# Nanobody variants against a bacterial GIY-YIG domain-containing protein

Target sequence: MYFAYILYSQPFDKYYIGSTSNLQNRIDRHNNGGSRYTRPFRPWALVYSEKFKTGSEAAKREKEIKRYKGGNSFKQLLSGQSHPA

Starting nanobody (VHH) sequence: EVQLVESGGGLVQPGGSLTLSCAASGFTVSDASMAWYRQAPGKKRELVAGIFPGGGIHYMDSVKGRFTISRDNAKNSVYLQMNSLRAEDTAVYYCARGPGRSILGAIIQHWGQGTLVTVSS

A model of the two together, with the target as the first chain:
Amino acid sequence: MYFAYILYSQPFDKYYIGSTSNLQNRIDRHNNGGSRYTRPFRPWALVYSEKFKTGSEAAKREKEIKRYKGGNSFKQLLSGQSHPA
Amino acid sequence: EVQLVESGGGLVQPGGSLTLSCAASGFTVSDASMAWYRQAPGKKRELVAGIFPGGGIHYMDSVKGRFTISRDNAKNSVYLQMNSLRAEDTAVYYCARGPGRSILGAIIQHWGQGTLVTVSS
Repeated sequence: MYFAYILYSQPFDKYYIGSTSNLQNRIDRHNNGGSRYTRPFRPWALVYSEKFKTGSEAAKREKEIKRYKGGNSFKQLLSGQSHPA
Repeated sequence: EVQLVESGGGLVQPGGSLTLSCAASGFTVSDASMAWYRQAPGKKRELVAGIFPGGGIHYMDSVKGRFTISRDNAKNSVYLQMNSLRAEDTAVYYCARGPGRSILGAIIQHWGQGTLVTVSS
């Protein structure tokens, strides 16, 4: 199984969007400093998770969420406003 | 009406164990994103553990390996098993229902009243 996910850094008020086949290992890597981009903003908490059957689907979802650029669609995603859609 | 009722808090010595329970009504726990948050005096509320529809589970680093989140669909309840408790785990623990697939604290509108856990000699 594959996942599209959002991490939140509470100390820095920052988000990170990714996809992975192993959610726990990827989050551990971010929090252990194994990724240059996320290392300065540790610790990270998993605040969104969406499961997919294929890596292609998860990667497509990751790109879609990244295109929101933290705007209204991103806020709607995190607030659960997807019910009418 | 959505309601979340926590129980199981109390006084425990370092190294001890407690099980927190969250009885939910007004929605089905297995369809929801559920979380335990905690707040120590003078600190911000922080995410402790989460469980998502489809089976994703998250733990904050300092509790990983010591705490276990689970749910019981027949009782419509979420649990937090806390082992190897430390003084730093002292806090009011809150059950929360996240909207959609999110457990971000800033957007959560459904919180329990909290249950106090005190870890002290």

The site on this GIY-YIG domain-containing protein centres on the target strand from A45 to K51, with further contacts at strand residues Y8 and Y15, loop residue Q10, and helix residues D28, N31, L78 and S79. The nanobody meets it with CDR2, CDR3 and part of the framework. Numbering is sequential along each chain and follows no antibody scheme.

All structures and binding effects here are computed from modelled interfaces, not measured. Each step mutates the parent sequence, meaning the best design so far, and is compared with it.

## Step 1: G54D

G54D is predicted to impair binding severely. In the parent sequence, the backbone of this CDR2 glycine hydrogen-bonds to target K51. The variant cannot be placed reliably on the target, so the cause of the loss is unclear.

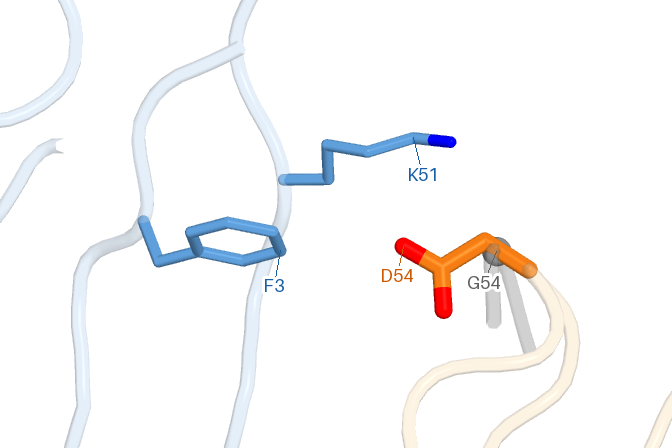
G54D near target F3 and K51, overlaid on the parent pose, with the old side chain gray, the new one orange and target residues blue. The close-ups each come from a single predicted structure, whose polar contacts are dashed; a bond that most other predictions lack is treated as absent in the text.

## Step 2: F52P+L104I

With F52P+L104I, predicted affinity falls sharply. Binder F52 lies along target L46 to S49, while binder L104 nestles among target Y8, Y15, V47 and L78. The variant has no dependable pose. Proline removes an aromatic ring and isoleucine branches closer to the backbone, and either could spoil the fit.

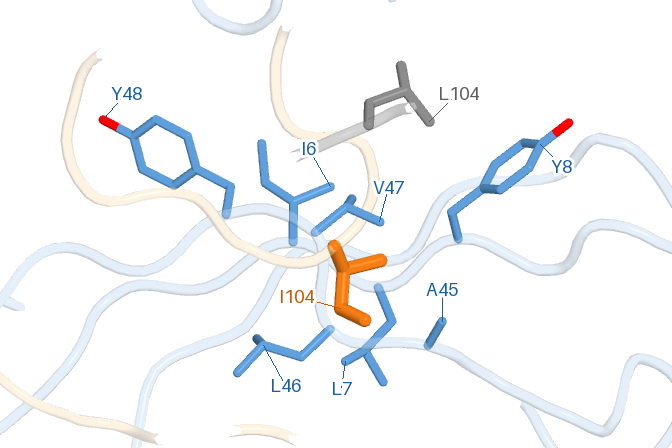
L104I overlaid on the parent pose, near target Y8 and A45 to Y48.

## Step 3: G56I

The predicted effect of G56I is strongly negative. G56 in CDR2 has no persistent target contact, and the variant's placement is uncertain, so contacts do not explain the result.

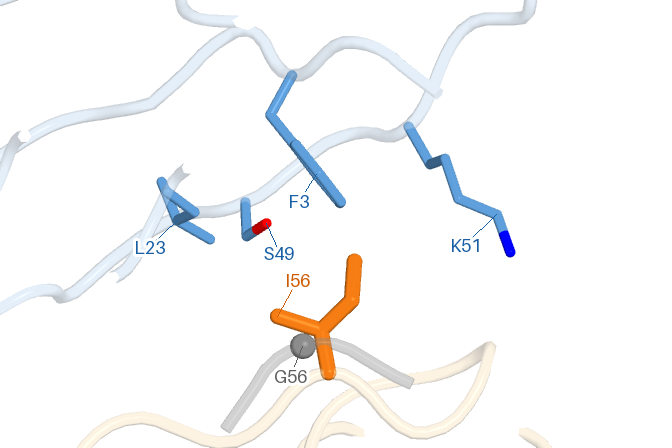
G56I overlaid on the parent pose, near target F3, L23, S49 and K51.

## Step 4: H58Q

H58Q greatly reduces predicted binding. The CDR2 histidine rests against target A45 and L46 and hydrogen-bonds to the L46 backbone. Glutamine can also form hydrogen bonds, yet no reliable pose emerges, which suggests that the ring's geometry matters.

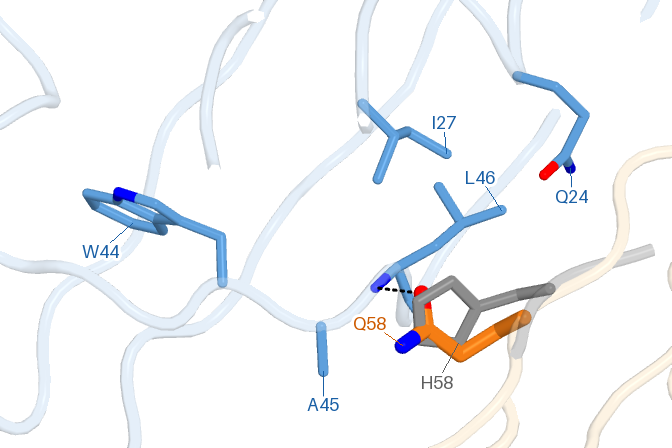
H58Q with target Q24, I27, W44, A45 and L46.

## Step 5: I107A

With I107A, predicted affinity rises sharply. The CDR3 isoleucine presses against target L78 and S79, which alanine only grazes. In the binder framework, M60 gains contact with target A45 and D61 leaves target N31. Less bulk beside the helix may let the whole nanobody seat better. I107A is carried forward.

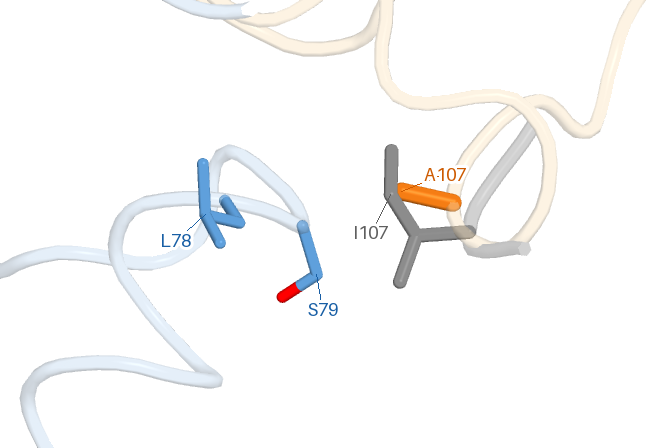
I107A beside target L78 and S79.

## Step 6: G54D+Q109K

G54D+Q109K is predicted to improve binding. Binder position 54 exchanges its backbone hydrogen bond to target K51 for packing against that lysine, whose positive charge may suit aspartate. Binder F52 loses target V47, and position 109 in CDR3 has no stable contact before or after.

G54D alone was strongly unfavorable in step 1, so context matters, whether through I107A, Q109K or both. Neither new mutation can be credited alone, and both join the parent sequence.

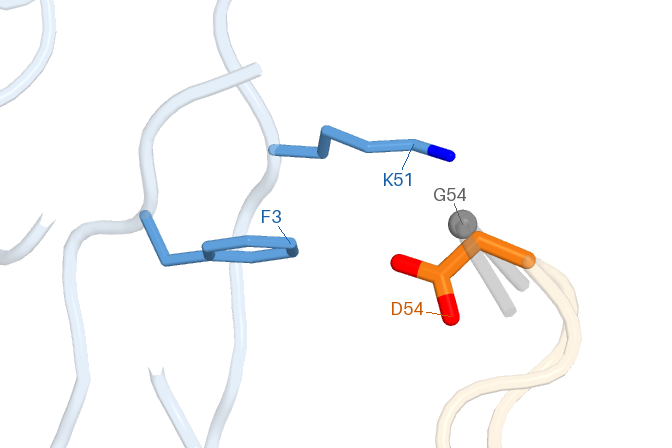
G54D beside target F3 and K51.

## Step 7: D54V+A107T

The modelled interface deteriorates greatly with D54V+A107T. Binder V54 regains the backbone hydrogen bond to target K51. Binder T107 leans on target L78 and S79 and hydrogen-bonds to the L78 backbone, while binder M60 loses target A45. The added hydrogen bonds may be outweighed by renewed bulk at 107 or the missing charge at 54.

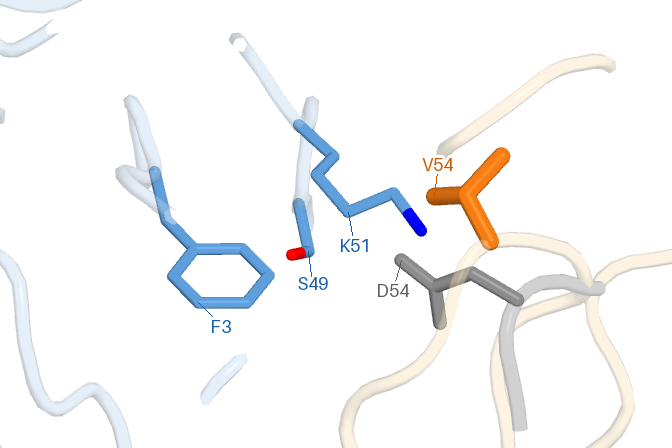
D54V with target F3, S49 and K51.

## Step 8: F52P+L104P

Predicted binding is much reduced by F52P+L104P. The mutations remove the ring that covers target L46, Y48 and S49 and the leucine that sits among target Y8, Y15, V47 and L78. No trustworthy pose results. Proline also restricts the backbone, but the two effects cannot be separated here.

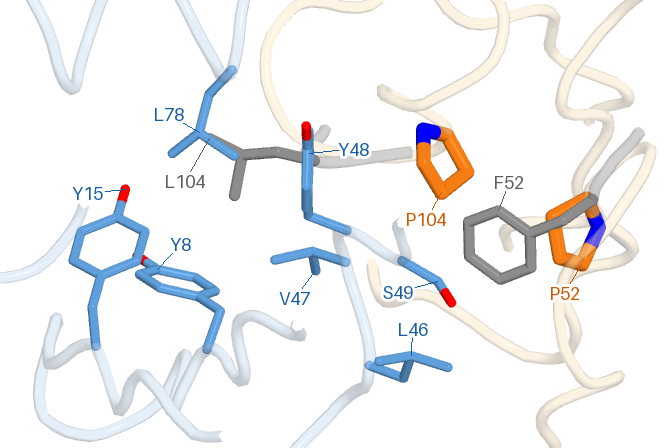
F52P+L104P overlaid on the parent pose, near target Y8, Y15, L46 to S49 and L78.

## Step 9: F52S+I103M

F52S+I103M has a strongly negative predicted effect. Binder S52 merely brushes target S49, the pose shifts, and binder M60 leaves target A45. In CDR3, M103 keeps the isoleucine's packing and backbone hydrogen bond with target V47. The missing ring is therefore the likelier cause, though it is not isolated.

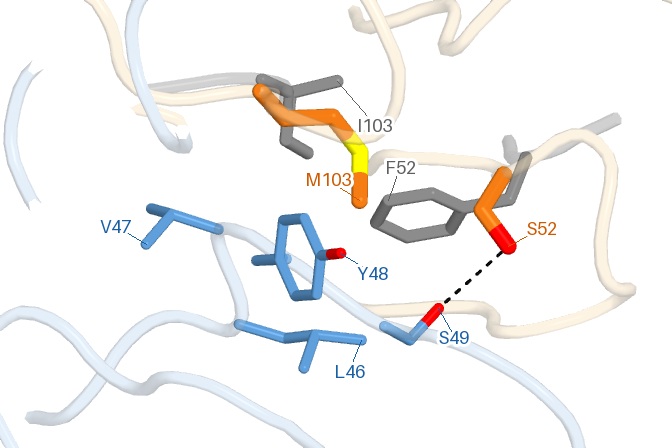
F52S+I103M along target L46 to S49.

## Step 10: H58M

Predicted affinity falls with H58M. Methionine still lies against target A45 and L46 but loses the hydrogen bond to the L46 backbone. Together with H58Q, this suggests that histidine supplies both a fitting shape and a well-placed polar group.

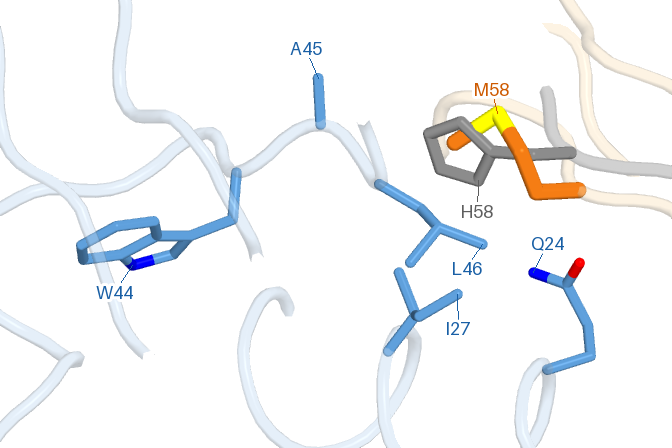
H58M with target Q24, I27, W44, A45 and L46.

## Step 11: F52M

F52M is predicted to impair binding. Methionine keeps contact with target Y48 but gives up L46 and S49, and binder M60 loses target A45. A flexible hydrophobic chain apparently covers this strand less well than a flat ring.

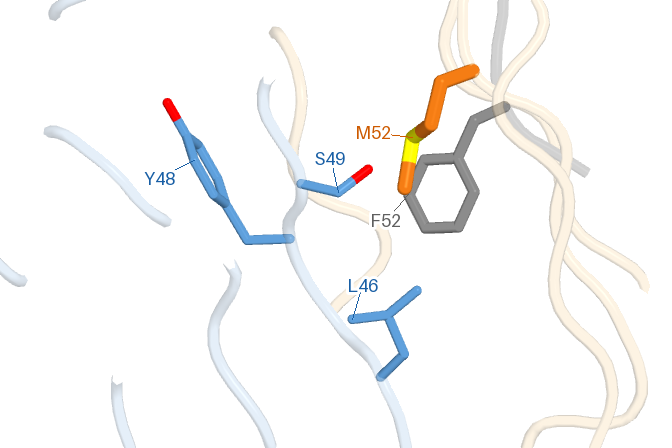
F52M beside target L46, Y48 and S49.

## Step 12: G56I

With G56I, the modelled interface improves. Where glycine made no lasting contact, isoleucine reaches target F3 and L23, plausibly burying a hydrophobic patch. Binder F52 also regains target V47.

The same mutation was strongly unfavorable in step 3, so its value appears to depend on the mutations adopted since. G56I joins I107A, G54D and Q109K in the parent sequence.

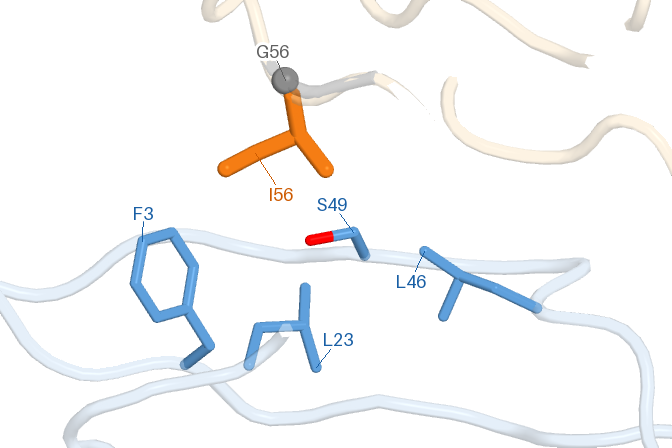
G56I with target F3, L23, L46 and S49.

## Step 13: D54S+P99A

D54S+P99A makes predicted affinity fall steeply. Binder D54 now only skims target F3, S49 and K51, and serine stays in light contact with F3 and K51. In CDR3, A99 meets target S79 as proline did. Binder D61 also moves away from the like-charged target D28. These changes hardly explain the loss, which may reflect the missing charge at 54 or a less rigid CDR3.

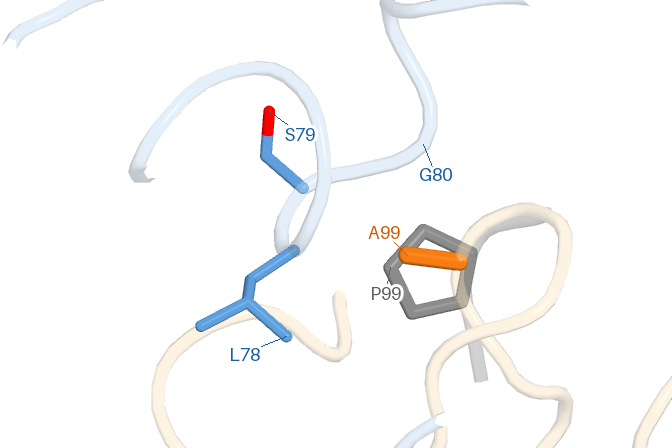
P99A beside target L78, S79 and G80.

## Step 14: L104D+A106E

The predicted effect of L104D+A106E is negative. Binder D104 hydrogen-bonds to target Y15 and still touches V47 and L78, but loses Y8. Binder E106, like the alanine, has no stable contact. Elsewhere, binder R101 gains a backbone hydrogen bond with target S49, and binder M60 leaves target A45. Placing a carboxylate in largely hydrophobic surroundings is a likely cost, though A106E may contribute.

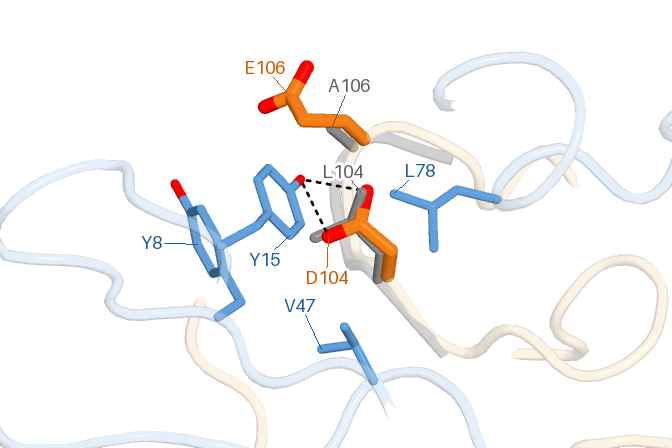
L104D+A106E with target Y8, Y15, V47 and L78.

## Step 15: D54F

D54F reduces predicted binding. The ring makes fuller contact with target F3, S49 and K51, and binder R101 gains packing and a backbone hydrogen bond with target S49. However, binder F52 loses target V47. The extra surface may not repay that disturbance or the loss of a negative charge near target K51.

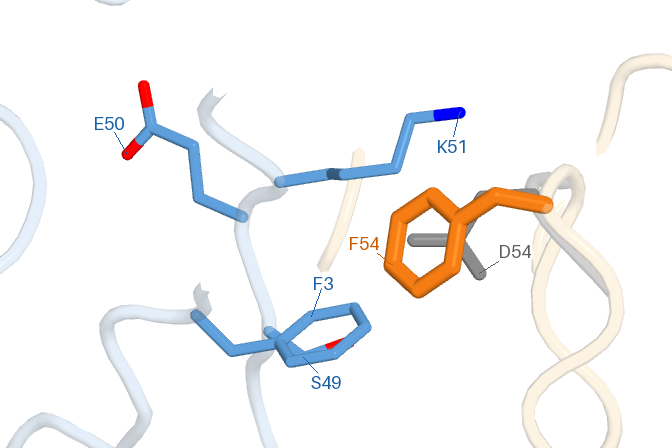
D54F with target F3, S49, E50 and K51.

## Step 16: R101V

R101V is predicted to impair binding severely. The CDR3 arginine lies against target Y48 and E50. Valine keeps Y48 and adds packing and a backbone hydrogen bond with target S49, but no longer reaches E50. A long, positive side chain probably suits that acidic neighbour, although no salt bridge is modelled.

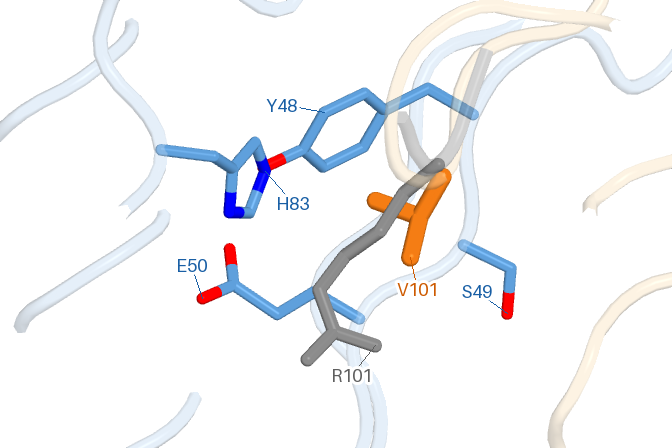
R101V with target Y48, S49, E50 and H83.

## Step 17: I103W

The modelled interface deteriorates with I103W. Tryptophan retains the contacts with target V47 and hydrogen-bonds to the target L46 backbone, while binder S102 gains a bond to the V47 backbone. Meanwhile, binder F52 loses target V47 and binder I56 loses target L23. The large ring may gain its polar contact at the expense of CDR2 packing.

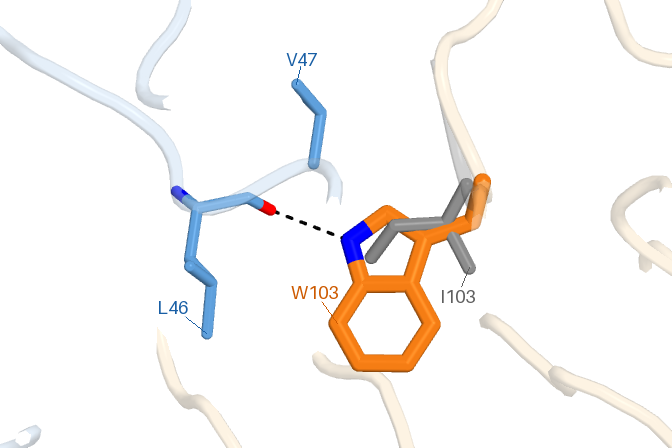
I103W beside target L46 and V47.

## Step 18: S102L+G105E

With S102L+G105E, predicted affinity falls. Binder L102 touches target Y48 and L78 but lacks the serine's hydrogen bond to the L78 backbone. Binder E105 just reaches target Q10, and binder P99 slides from target S79 to G80. Losing either the hydrogen bond or glycine's flexibility could be responsible.

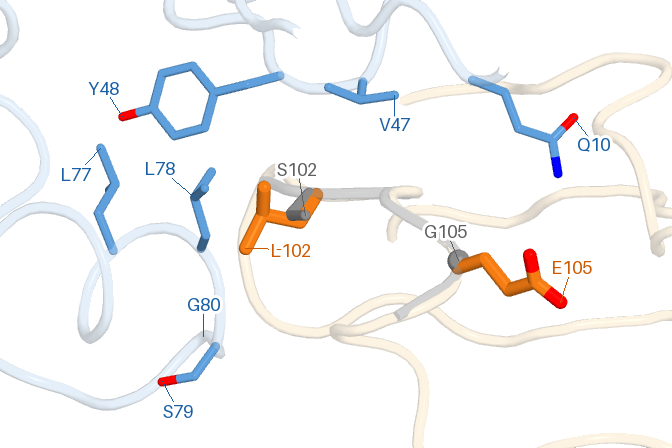
S102L+G105E with target Q10, V47, Y48 and L77 to G80.

## The best design

The best design is that of step 12, carrying G54D+G56I+I107A+Q109K. Its predicted binding is greatly improved over the start, and its interface is modelled with confidence.

Final sequence: EVQLVESGGGLVQPGGSLTLSCAASGFTVSDASMAWYRQAPGKKRELVAGIFPDGIIHYMDSVKGRFTISRDNAKNSVYLQMNSLRAEDTAVYYCARGPGRSILGAAIKHWGQGTLVTVSS

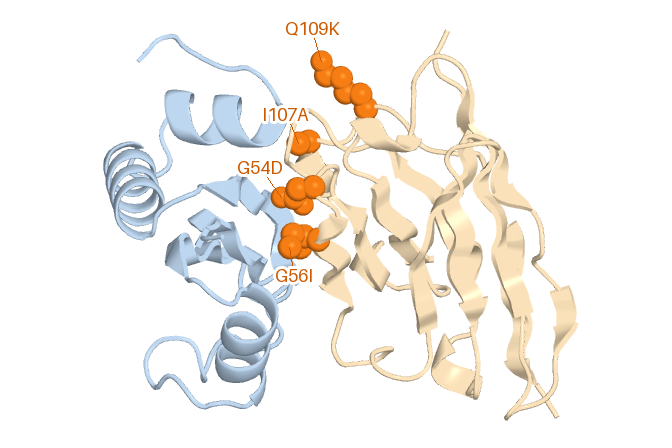
The final complex, with the target pale blue, the binder pale orange and side chains that differ from the start as orange spheres.

## What this target wants from a binder

The predictions favor close packing along the target's A45 to K51 strand, supported by hydrogen bonds to its backbone. In CDR2, this means aromatic F52 over the strand and H58 bonding to target L46. In CDR3, it means long, positive R101 beside target E50, medium-sized I103 paired with target V47, and hydrophobic L104 among target Y8, Y15, V47 and L78. Binder P99 and S102 are worth keeping, although they, like L104, were changed only in pairs. In the framework, R45 hydrogen-bonds to target Q10 and K64 forms a salt bridge with target D28, but neither was varied.

A small side chain is favored at binder position 107, beside the target helix. With alanine there, the predictions also favor D54 together with K109, and then hydrophobic I56 against target F3 and L23. Neither G54D nor G56I is tolerated alone in the starting design.

The predictions disfavor removing the binder's rings at 52 or 58, replacing R101 with valine, and placing large aromatics at 54 or 103. Paired mutations also argue against proline or charge at 104. Extra contacts alone are a poor guide, since several variants gain hydrogen bonds while their predicted affinity falls.